Side-chain swaps in a nanobody against a phage tail protein

The target is a phage tail protein: MTLVGFKKMTIGIFDETGKIPAANQFVIEGKQDKGATVSAEITGLSKEPSKVYGSDIAYYVSQKGTGDVSVNFGLLDLPEEVNDKILGYATNESKISFLGKDTEPPYCAVLLESSDLSGESAMLAVFKGRFSRESINLNTLTNDAFEPDAEEYVFAAVASDADGEANGQSVAKYIGKEESSIAELKGLVFPAGE

The starting nanobody, numbered sequentially along its chain, is: EVQLLESGGGEVQPGGSLRLSCAASGFTVSKYRYSWYRQAPGKQREWVSTILANGNILYAESVKGRFTISRDNAKNTLYLQMSSLRAEDTAVYYCATRDPSKPSLSGPGGMDYWGQGTLVTVKP

The predicted pose of the binder on its target:
């Protein structure tokens, strides 16, 4: 699957009841003050094969399940409120945000949306995981043209424990235009309250 | 054995209301995804509404704001409340479900169990 024009990402933050209400959903699509998507690389979609040998010949190959699913995101100008929420930074009444020994990122879900040049919708969902950020880059400005780097985020996925068809799943995809399938995937990724 | 039985169809004037029921047996309504579909004579089956096992409620654009899906876990029954009915809503309405233990997240053709349907006629 080749995604063309990767332009929209929705991040949902699970509440204490395992739901993602609309207020906990944040869209990143390149609008002013809403951040922009630059890249996403998903790894760990398969396990390494395991083999059972007999007579110096491999008899069985097993590749059941996934490896450790992870997404490396490049994001530009993520709104500070969204950044702090997905990383679990605590903010005091003076709007100072802290990363310390008690910082714990919340569980999130992500939906990646693209369309190819033929107009076909392509969606990739990661049902449950946590964001982290290993580094912050500070660059000195020069007389040359400045090219800002995308901010690097790692999303470490786990299998969903939601009721229903997402249970036990880490990733889902849908390529097509069927209204029911698009609605269903969005509803599976972002279980609303009620 | 899983069985779904629709009821509540009938004739109604434009602008009227009907409530469809889908009685389920052989499984627990709260554990499964349930959908309503409809099929007018000579046309392809059309998705109407879904309630997911996680509780999310989804509607096709053609029925949003007019139809309401719900479930009653005590009665093991799914409902479709239809209001502001129009001639184009005339169809046989089916409830359907998918066994959540299966590993597929397939589209509209992925339902494992279907009812026999109930006819809704909205007079011209």
């Amino acid at each position: 699957m080749t995604l063309v024009g990767f332009k929209k990402m929705t991040i949902g933050i699970f509440d204490e009841t395992g739901k993602i209400p609309a207020a906990n959903q944040f869209v990143i699509e390149g609008k002013q003050d809403k951040g922009a998507t630059v890249s996403a690389e998903i790894t760990g979609l398969s396990k390494e094969p395991s083999k059972v040998y007999g007579s110096d010949i491999a008899y069985y190959v097993s590749q059941k399940g996934t490896g450790d699913v992870s997404v490396n995101f490049g994001l530009l100008d993520l709104p500070e409120e969204v950044n702090d929420k997905i990383l679990g930074y605590a903010t005091n009444e003076s709007k100072i945000s802290f990363l310390g020994k008690d910082t714990e990122p919340p569980y999130c879900a992500v939906l990646l949306e693209s369309s190819d040049l033929s107009g076909e919708s392509a969606m990739l969902a990661v049902f449950k995981g946590r964001f982290s950020r290993e580094s912050i880059n500070l660059n000195t400005l020069t007389n040359d043209a400045f090219e800002p780097d995308a901010e690097e985020y790692v999303f470490a996925a786990v299998a969903s424990d939601a009721d229903g068809e997402a249970n036990g799943q880490s990733v889902a995809k849908y390529i097509g235009k069927e209204e029911s399938s698009i609605a269903e995937l969005k509803g599976l990724v972002f279980p609303a309250g009620e | 054995e899983v069985q779904l039985l629709e009821s509540g169809g009938g004739e109604v004037q434009p602008g009227g209301s009907l409530r469809l029921s889908c009685a389920a047996s052989g499984f627990t309504v709260s554990k499964y995804r349930y959908s309503w579909y409809r099929q007018a004579p000579g046309k392809q089956r059309e998705w109407v509404s879904t309630i997911l096992a996680n509780g999310n409620i989804l509607y096709a654009e053609s029925v949003k704001g007019r139809f309401t899906i719900s479930r009653d876990n005590a009665k093991n029954t799914l409902y479709l409340q239809m209001s502001s009915l129009r001639a184009e809503d005339t169809a046989v309405y089916y409830c359907a479900t998918r066994d959540p233990s299966k590993p597929s997240l397939s589209g509209p053709g992925g339902m494992d169990y279907w009812g026999q349907g109930t006819l809704v006629t909205v007079k011209p």

All structures and outcomes here are computed, so each verdict rests on a prediction and not on an assay.

The first mutant carries N56I and L58I in the binder's CDR2. Here the swaps lower predicted binding sharply. In the starting design, Asn56 hydrogen-bonds to the backbone of target Gly187, Phe190 and Ala192, while Leu58 rests against Ala183 and Glu184 on a target helix. The mutant cannot be placed reliably on the target. An isoleucine side chain forms no hydrogen bonds, which offers a likely cause, though the altered branching at 58 may contribute.

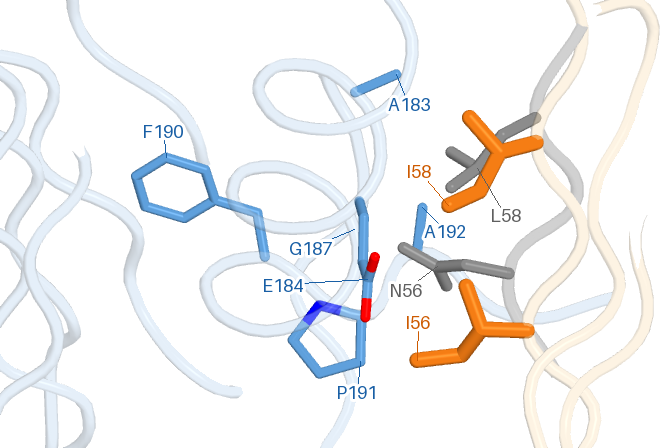
N56I and L58I, with old side chains in gray, new ones in orange, and target Ala183, Glu184, Gly187, Phe190, Pro191 and Ala192 in blue. Here and below, any dashes link polar atoms that lie close in one sampled model; a bond that most other predictions lack is treated as absent in the text.

The next mutant combines N56Y, R98M and L105T, which push predicted binding far downward. No dependable bound structure emerges. Tyrosine is probably too large to reproduce the hydrogen bonds of Asn56, and methionine cannot keep the salt bridge from CDR3's Arg98 to target Glu165. Binder Leu105 has no lasting contact to lose.

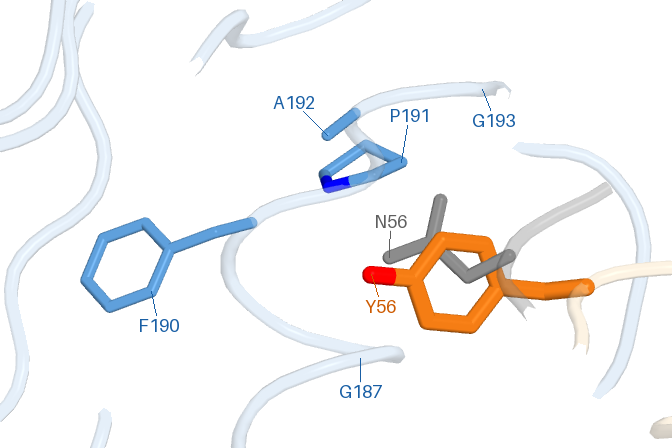
N56Y beside target Gly187 and Phe190 through Gly193.

N56H with Y59H yields a binder predicted to grip the target far less firmly than the running best, still the starting design. Its placement is uncertain. Binder Tyr59 only grazes target Glu179, so suspicion falls again on position 56. Histidine can hydrogen-bond, but its ring may not match the target backbone as the small amide does.

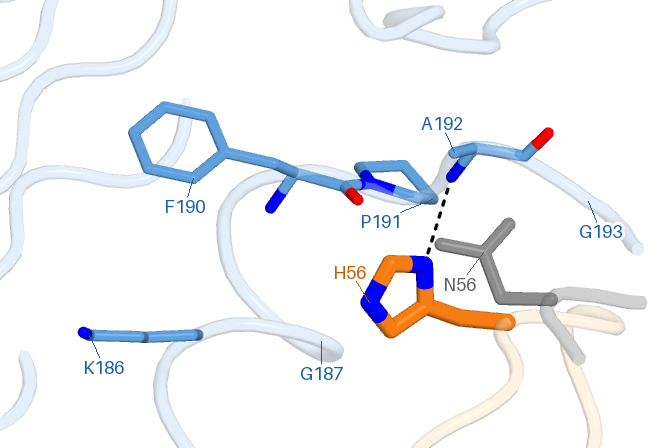
N56H beside target Lys186, Gly187 and Phe190 through Gly193.

With Y59F and L105S, the modelled binder appears to bind more tightly. Phe59 brushes target Glu179 just as tyrosine does, neither residue at 105 holds a contact, and binder Arg98 loses its salt bridge to target Glu165. The contacts do not explain the gain. This mutant becomes the running best, and both swaps carry forward.

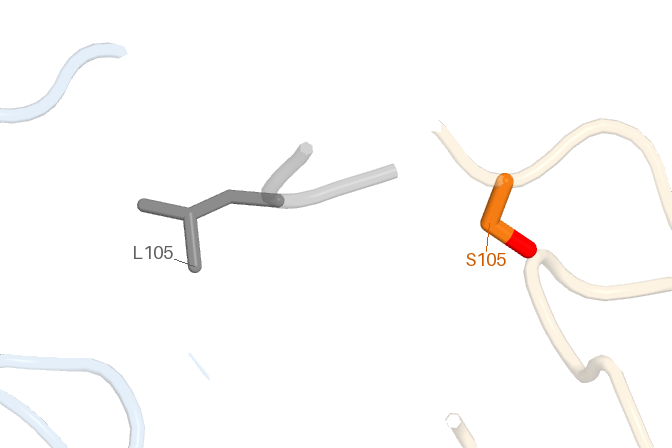
L105S, with the old binder laid onto the new pose and no target residue near enough to draw.

Predicted binding strength for the L52N and F59N mutant seems far lower than for the running best. Binder Leu52 lies against Gly187 and Leu188 of the target helix, a nonpolar patch that asparagine would probably cover poorly. The mutant has no trustworthy pose, however, and removing the ring at 59 may also matter.

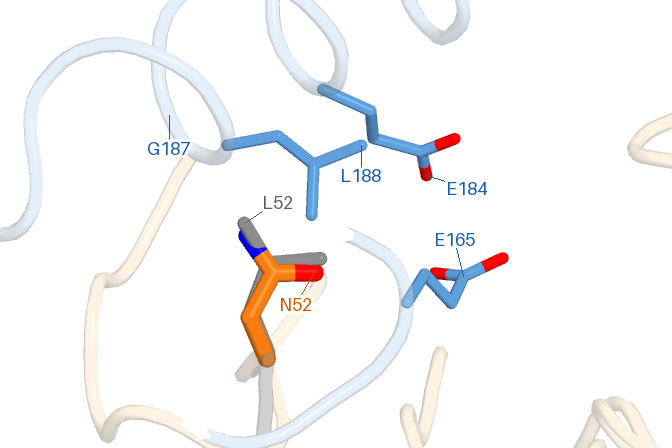
L52N laid onto the earlier design's pose, near target Glu165, Glu184, Gly187 and Leu188.

R33F, N56I and R98H together probably make a much worse binder, by the prediction. Phenylalanine cannot form the salt bridges that CDR1's Arg33 makes with target Glu165 and Glu184, and isoleucine again removes the amide at 56. Binder Arg98 only skims target Glu165 in the running best. Without a reliable structure of the mutant, the three effects cannot be separated.

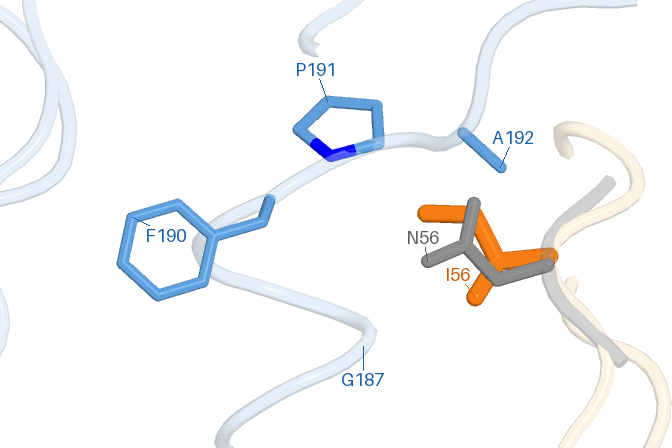
N56I laid onto the earlier design's pose, near target Gly187, Phe190, Pro191 and Ala192.

Another mutant pairs S35Y with A53K. Here the swaps lower computed binding steeply. Binder Ser35 lightly touches target Glu184, and binder Ala53 sits at the edge of target Asp163 and Gly164. Both replacements are much larger, so crowding is a plausible cause, although the mutant's position is too uncertain to show it.

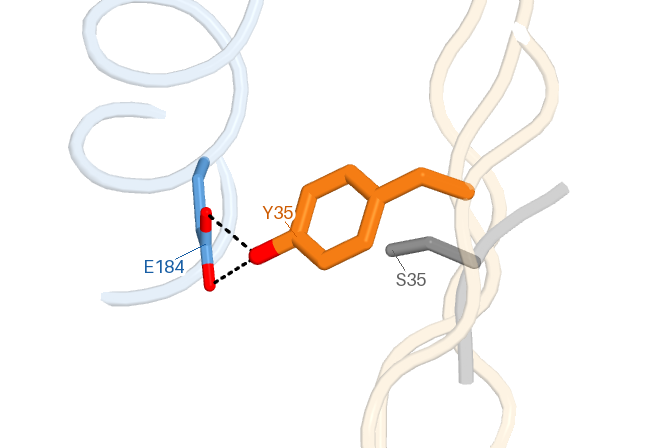
S35Y beside target Glu184.

R33D and L58V push expected binding far downward. Aspartate puts a negative charge where Arg33 faces target Glu165 and Glu184, which suggests repulsion. Valine is shorter than leucine and may fall short of target Ala183 and Glu184. No convincing complex is predicted, so either swap could be responsible.

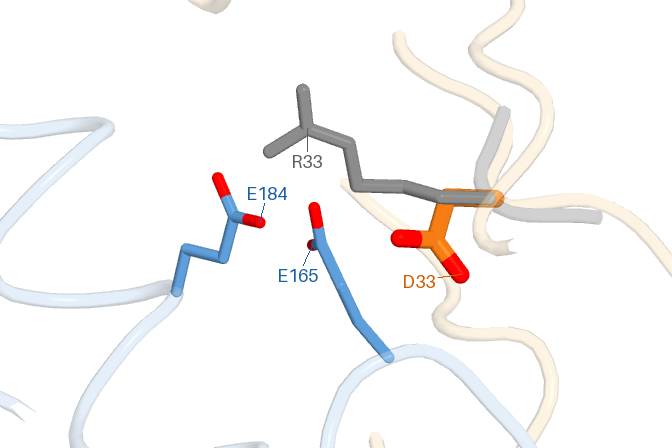
R33D beside target Glu165 and Glu184.

T50I with L58M yields a binder predicted to hold the target much less firmly than the running best. Binder Thr50 hydrogen-bonds to target Glu184 and lies against it, whereas Ile50 makes no stable contact. Met58 keeps target Ala183 but also lets go of Glu184, and binder Asn56 stops packing against target Ala192. New links appear, from binder Gly55 and Arg71 to target Glu194 and from binder Arg98 to target Glu165. They apparently cannot make up for the reduced contact with Glu184.

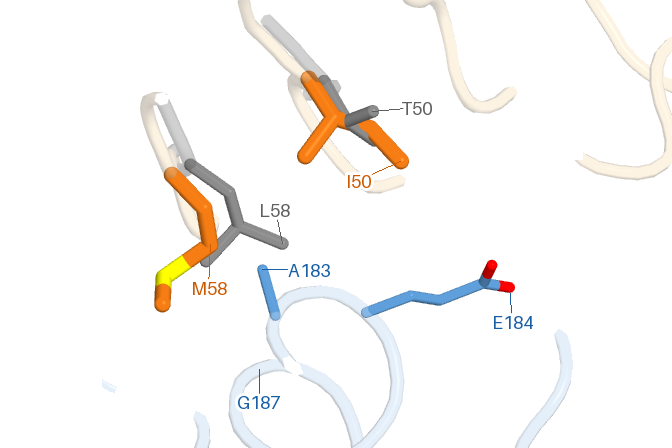
L58M and T50I beside target Ala183, Glu184 and Gly187.

With A53N, N56F and F59E, the modelled binder appears to bind far less tightly. It settles into no clear pose. Phenylalanine lacks the hydrogen-bonding groups of Asn56, and Glu59 may be repelled by target Glu179. The effect at 53 is unresolved. Every mutant lacking Asn56 has fared badly, though each carries other swaps too.

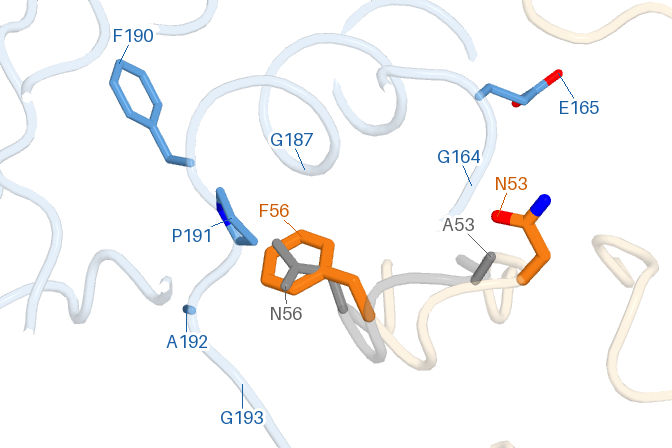
N56F and A53N near target Gly164, Glu165, Gly187 and Phe190 through Gly193.

Computed binding strength for the R33T and P100Y mutant seems higher than for the running best. Thr33 gives up the arginine's salt bridges and merely grazes target Glu165, while Tyr100 packs against that glutamate, a contact Pro100 lacks in the running best. Binder Thr50 loses its hold on target Glu184, but binder Arg98 now bridges to both glutamates. Shortening residue 33 may let Arg98 take over the acidic pair, though neither swap is tested alone. Both carry forward in the new running best.

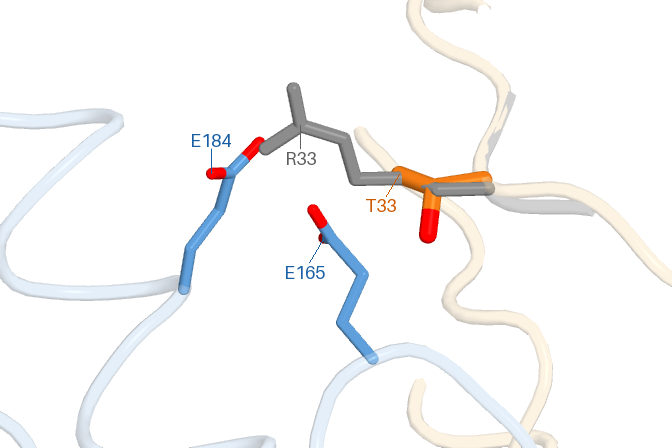
R33T beside target Glu165 and Glu184.

N54V with I57H is probably a neutral change for predicted binding. Binder Asn54 hydrogen-bonds to the backbone of target Gly187 and, through its own backbone, to target Lys19. Val54 instead nestles against target Asp163 and Pro191. Binder His57 just reaches target Glu194, which gains a salt bridge from binder Arg71, while binder Asn56 loses its hydrogen bond to target Gly187. Gains and losses seem to cancel, and the running best stays.

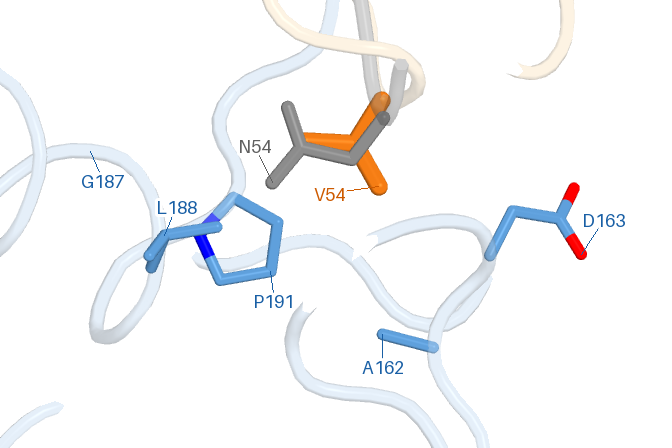
N54V among target Ala162, Asp163, Gly187, Leu188 and Pro191.

The next mutant carries G55Y, F59H and Y100R. Here the swaps lower predicted binding. Arg100 makes no lasting contact despite the nearby negative charge, so the packing of Tyr100 against target Glu165 disappears. Binder Tyr55 only brushes target Glu194, His59 loses the light touch on target Glu179, and binder Asn54 loses its bond to target Lys19. Uncovering Glu165 may account for part of the decline.

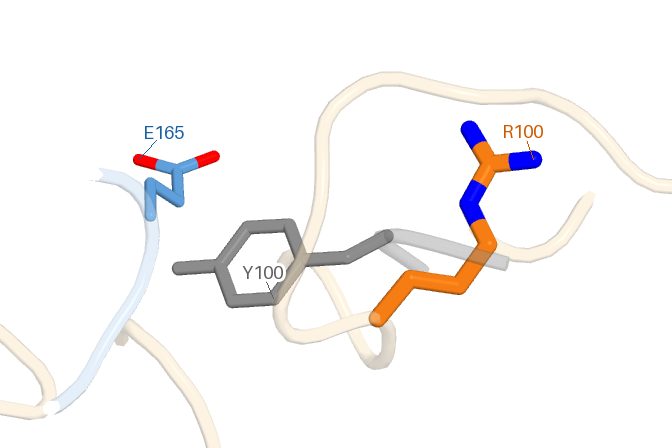
Y100R beside target Glu165.

L58F and R98W push modelled binding far downward. The mutant cannot be positioned with confidence. Arg98 now supplies the binder's salt bridges to target Glu165 and Glu184, and uncharged tryptophan cannot replace them. A rigid ring at 58 may also fit the target helix less well than leucine.

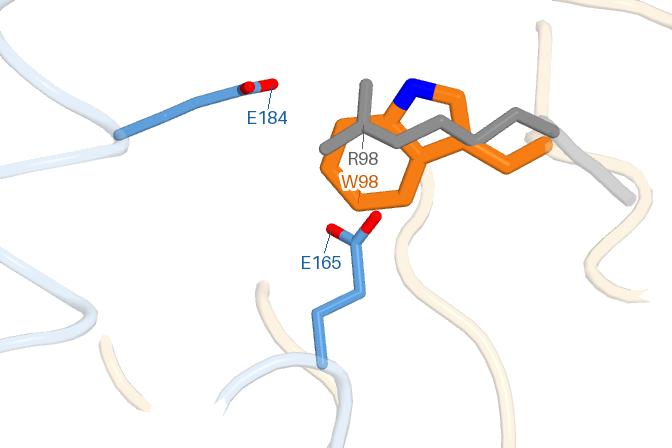
R98W laid onto the earlier design's pose, near target Glu165 and Glu184.

A53V, I57L and Y100P yield a binder expected to grip the target more firmly than the running best. Val53 packs against target Asp163 and Gly164, which alanine scarcely reaches. Leu57, like isoleucine, has no steady contact, and the restored Pro100 now lies against target Glu165, so that contact needs no aromatic ring. Binder Asn54 loses its bond to target Lys19. Fuller packing at 53 is a plausible source of the gain, but it is not isolated. All three swaps are kept.

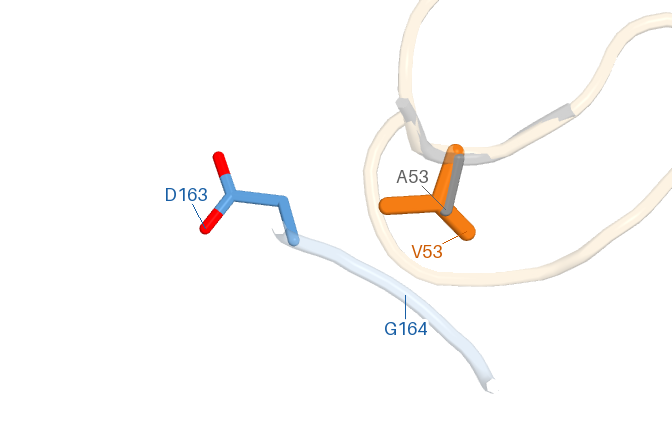
A53V beside target Asp163 and Gly164.

This mutant is the best overall, with a confidently modelled interface and far better predicted binding than the start. It differs from the start by R33T, A53V, I57L, Y59F and L105S, and its sequence is: EVQLLESGGGEVQPGGSLRLSCAASGFTVSKYTYSWYRQAPGKQREWVSTILVNGNLLFAESVKGRFTISRDNAKNTLYLQMSSLRAEDTAVYYCATRDPSKPSSSGPGGMDYWGQGTLVTVKP

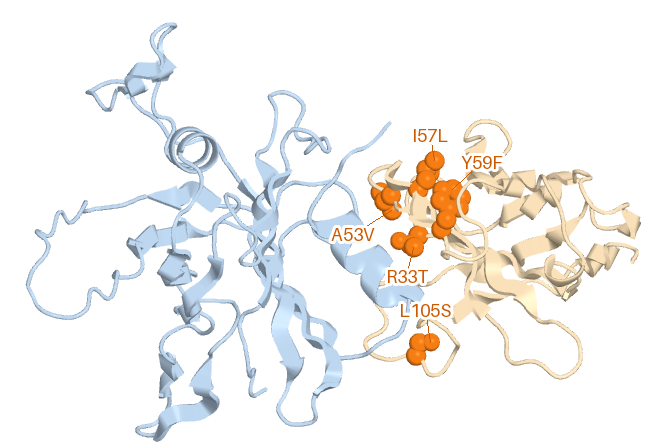
The whole final complex, with the target in pale blue, the binder in pale orange and side chains that differ from the start as orange spheres.

Against this target, the predictions favor a binder that covers the helix with nonpolar side chains and hydrogen-bonds to the backbone at its end. Binder Trp47, Leu52 and Leu58 cover the target helix between Glu179 and Leu188, and the backbone of binder Glu61 bonds to target Glu179. Binder Asn56 offers a compact amide to the backbone of target Gly187, Phe190, Ala192 and Gly193. The target's acidic pair, Glu165 and Glu184, is best served by binder Arg98 alongside a short, neutral Thr33. Valine at binder position 53 and proline or tyrosine at 100 pack against the target loop from Asp163 to Glu165, while position 54 appears to accept asparagine or valine.

The predictions disfavor replacing binder Asn56, making position 52 polar, reshaping Leu58, adding bulk at 35, placing an acid at 33, or leaving target Glu184 without a polar partner. Because every mutant combines swaps, each of these preferences is an inference from the series as a whole.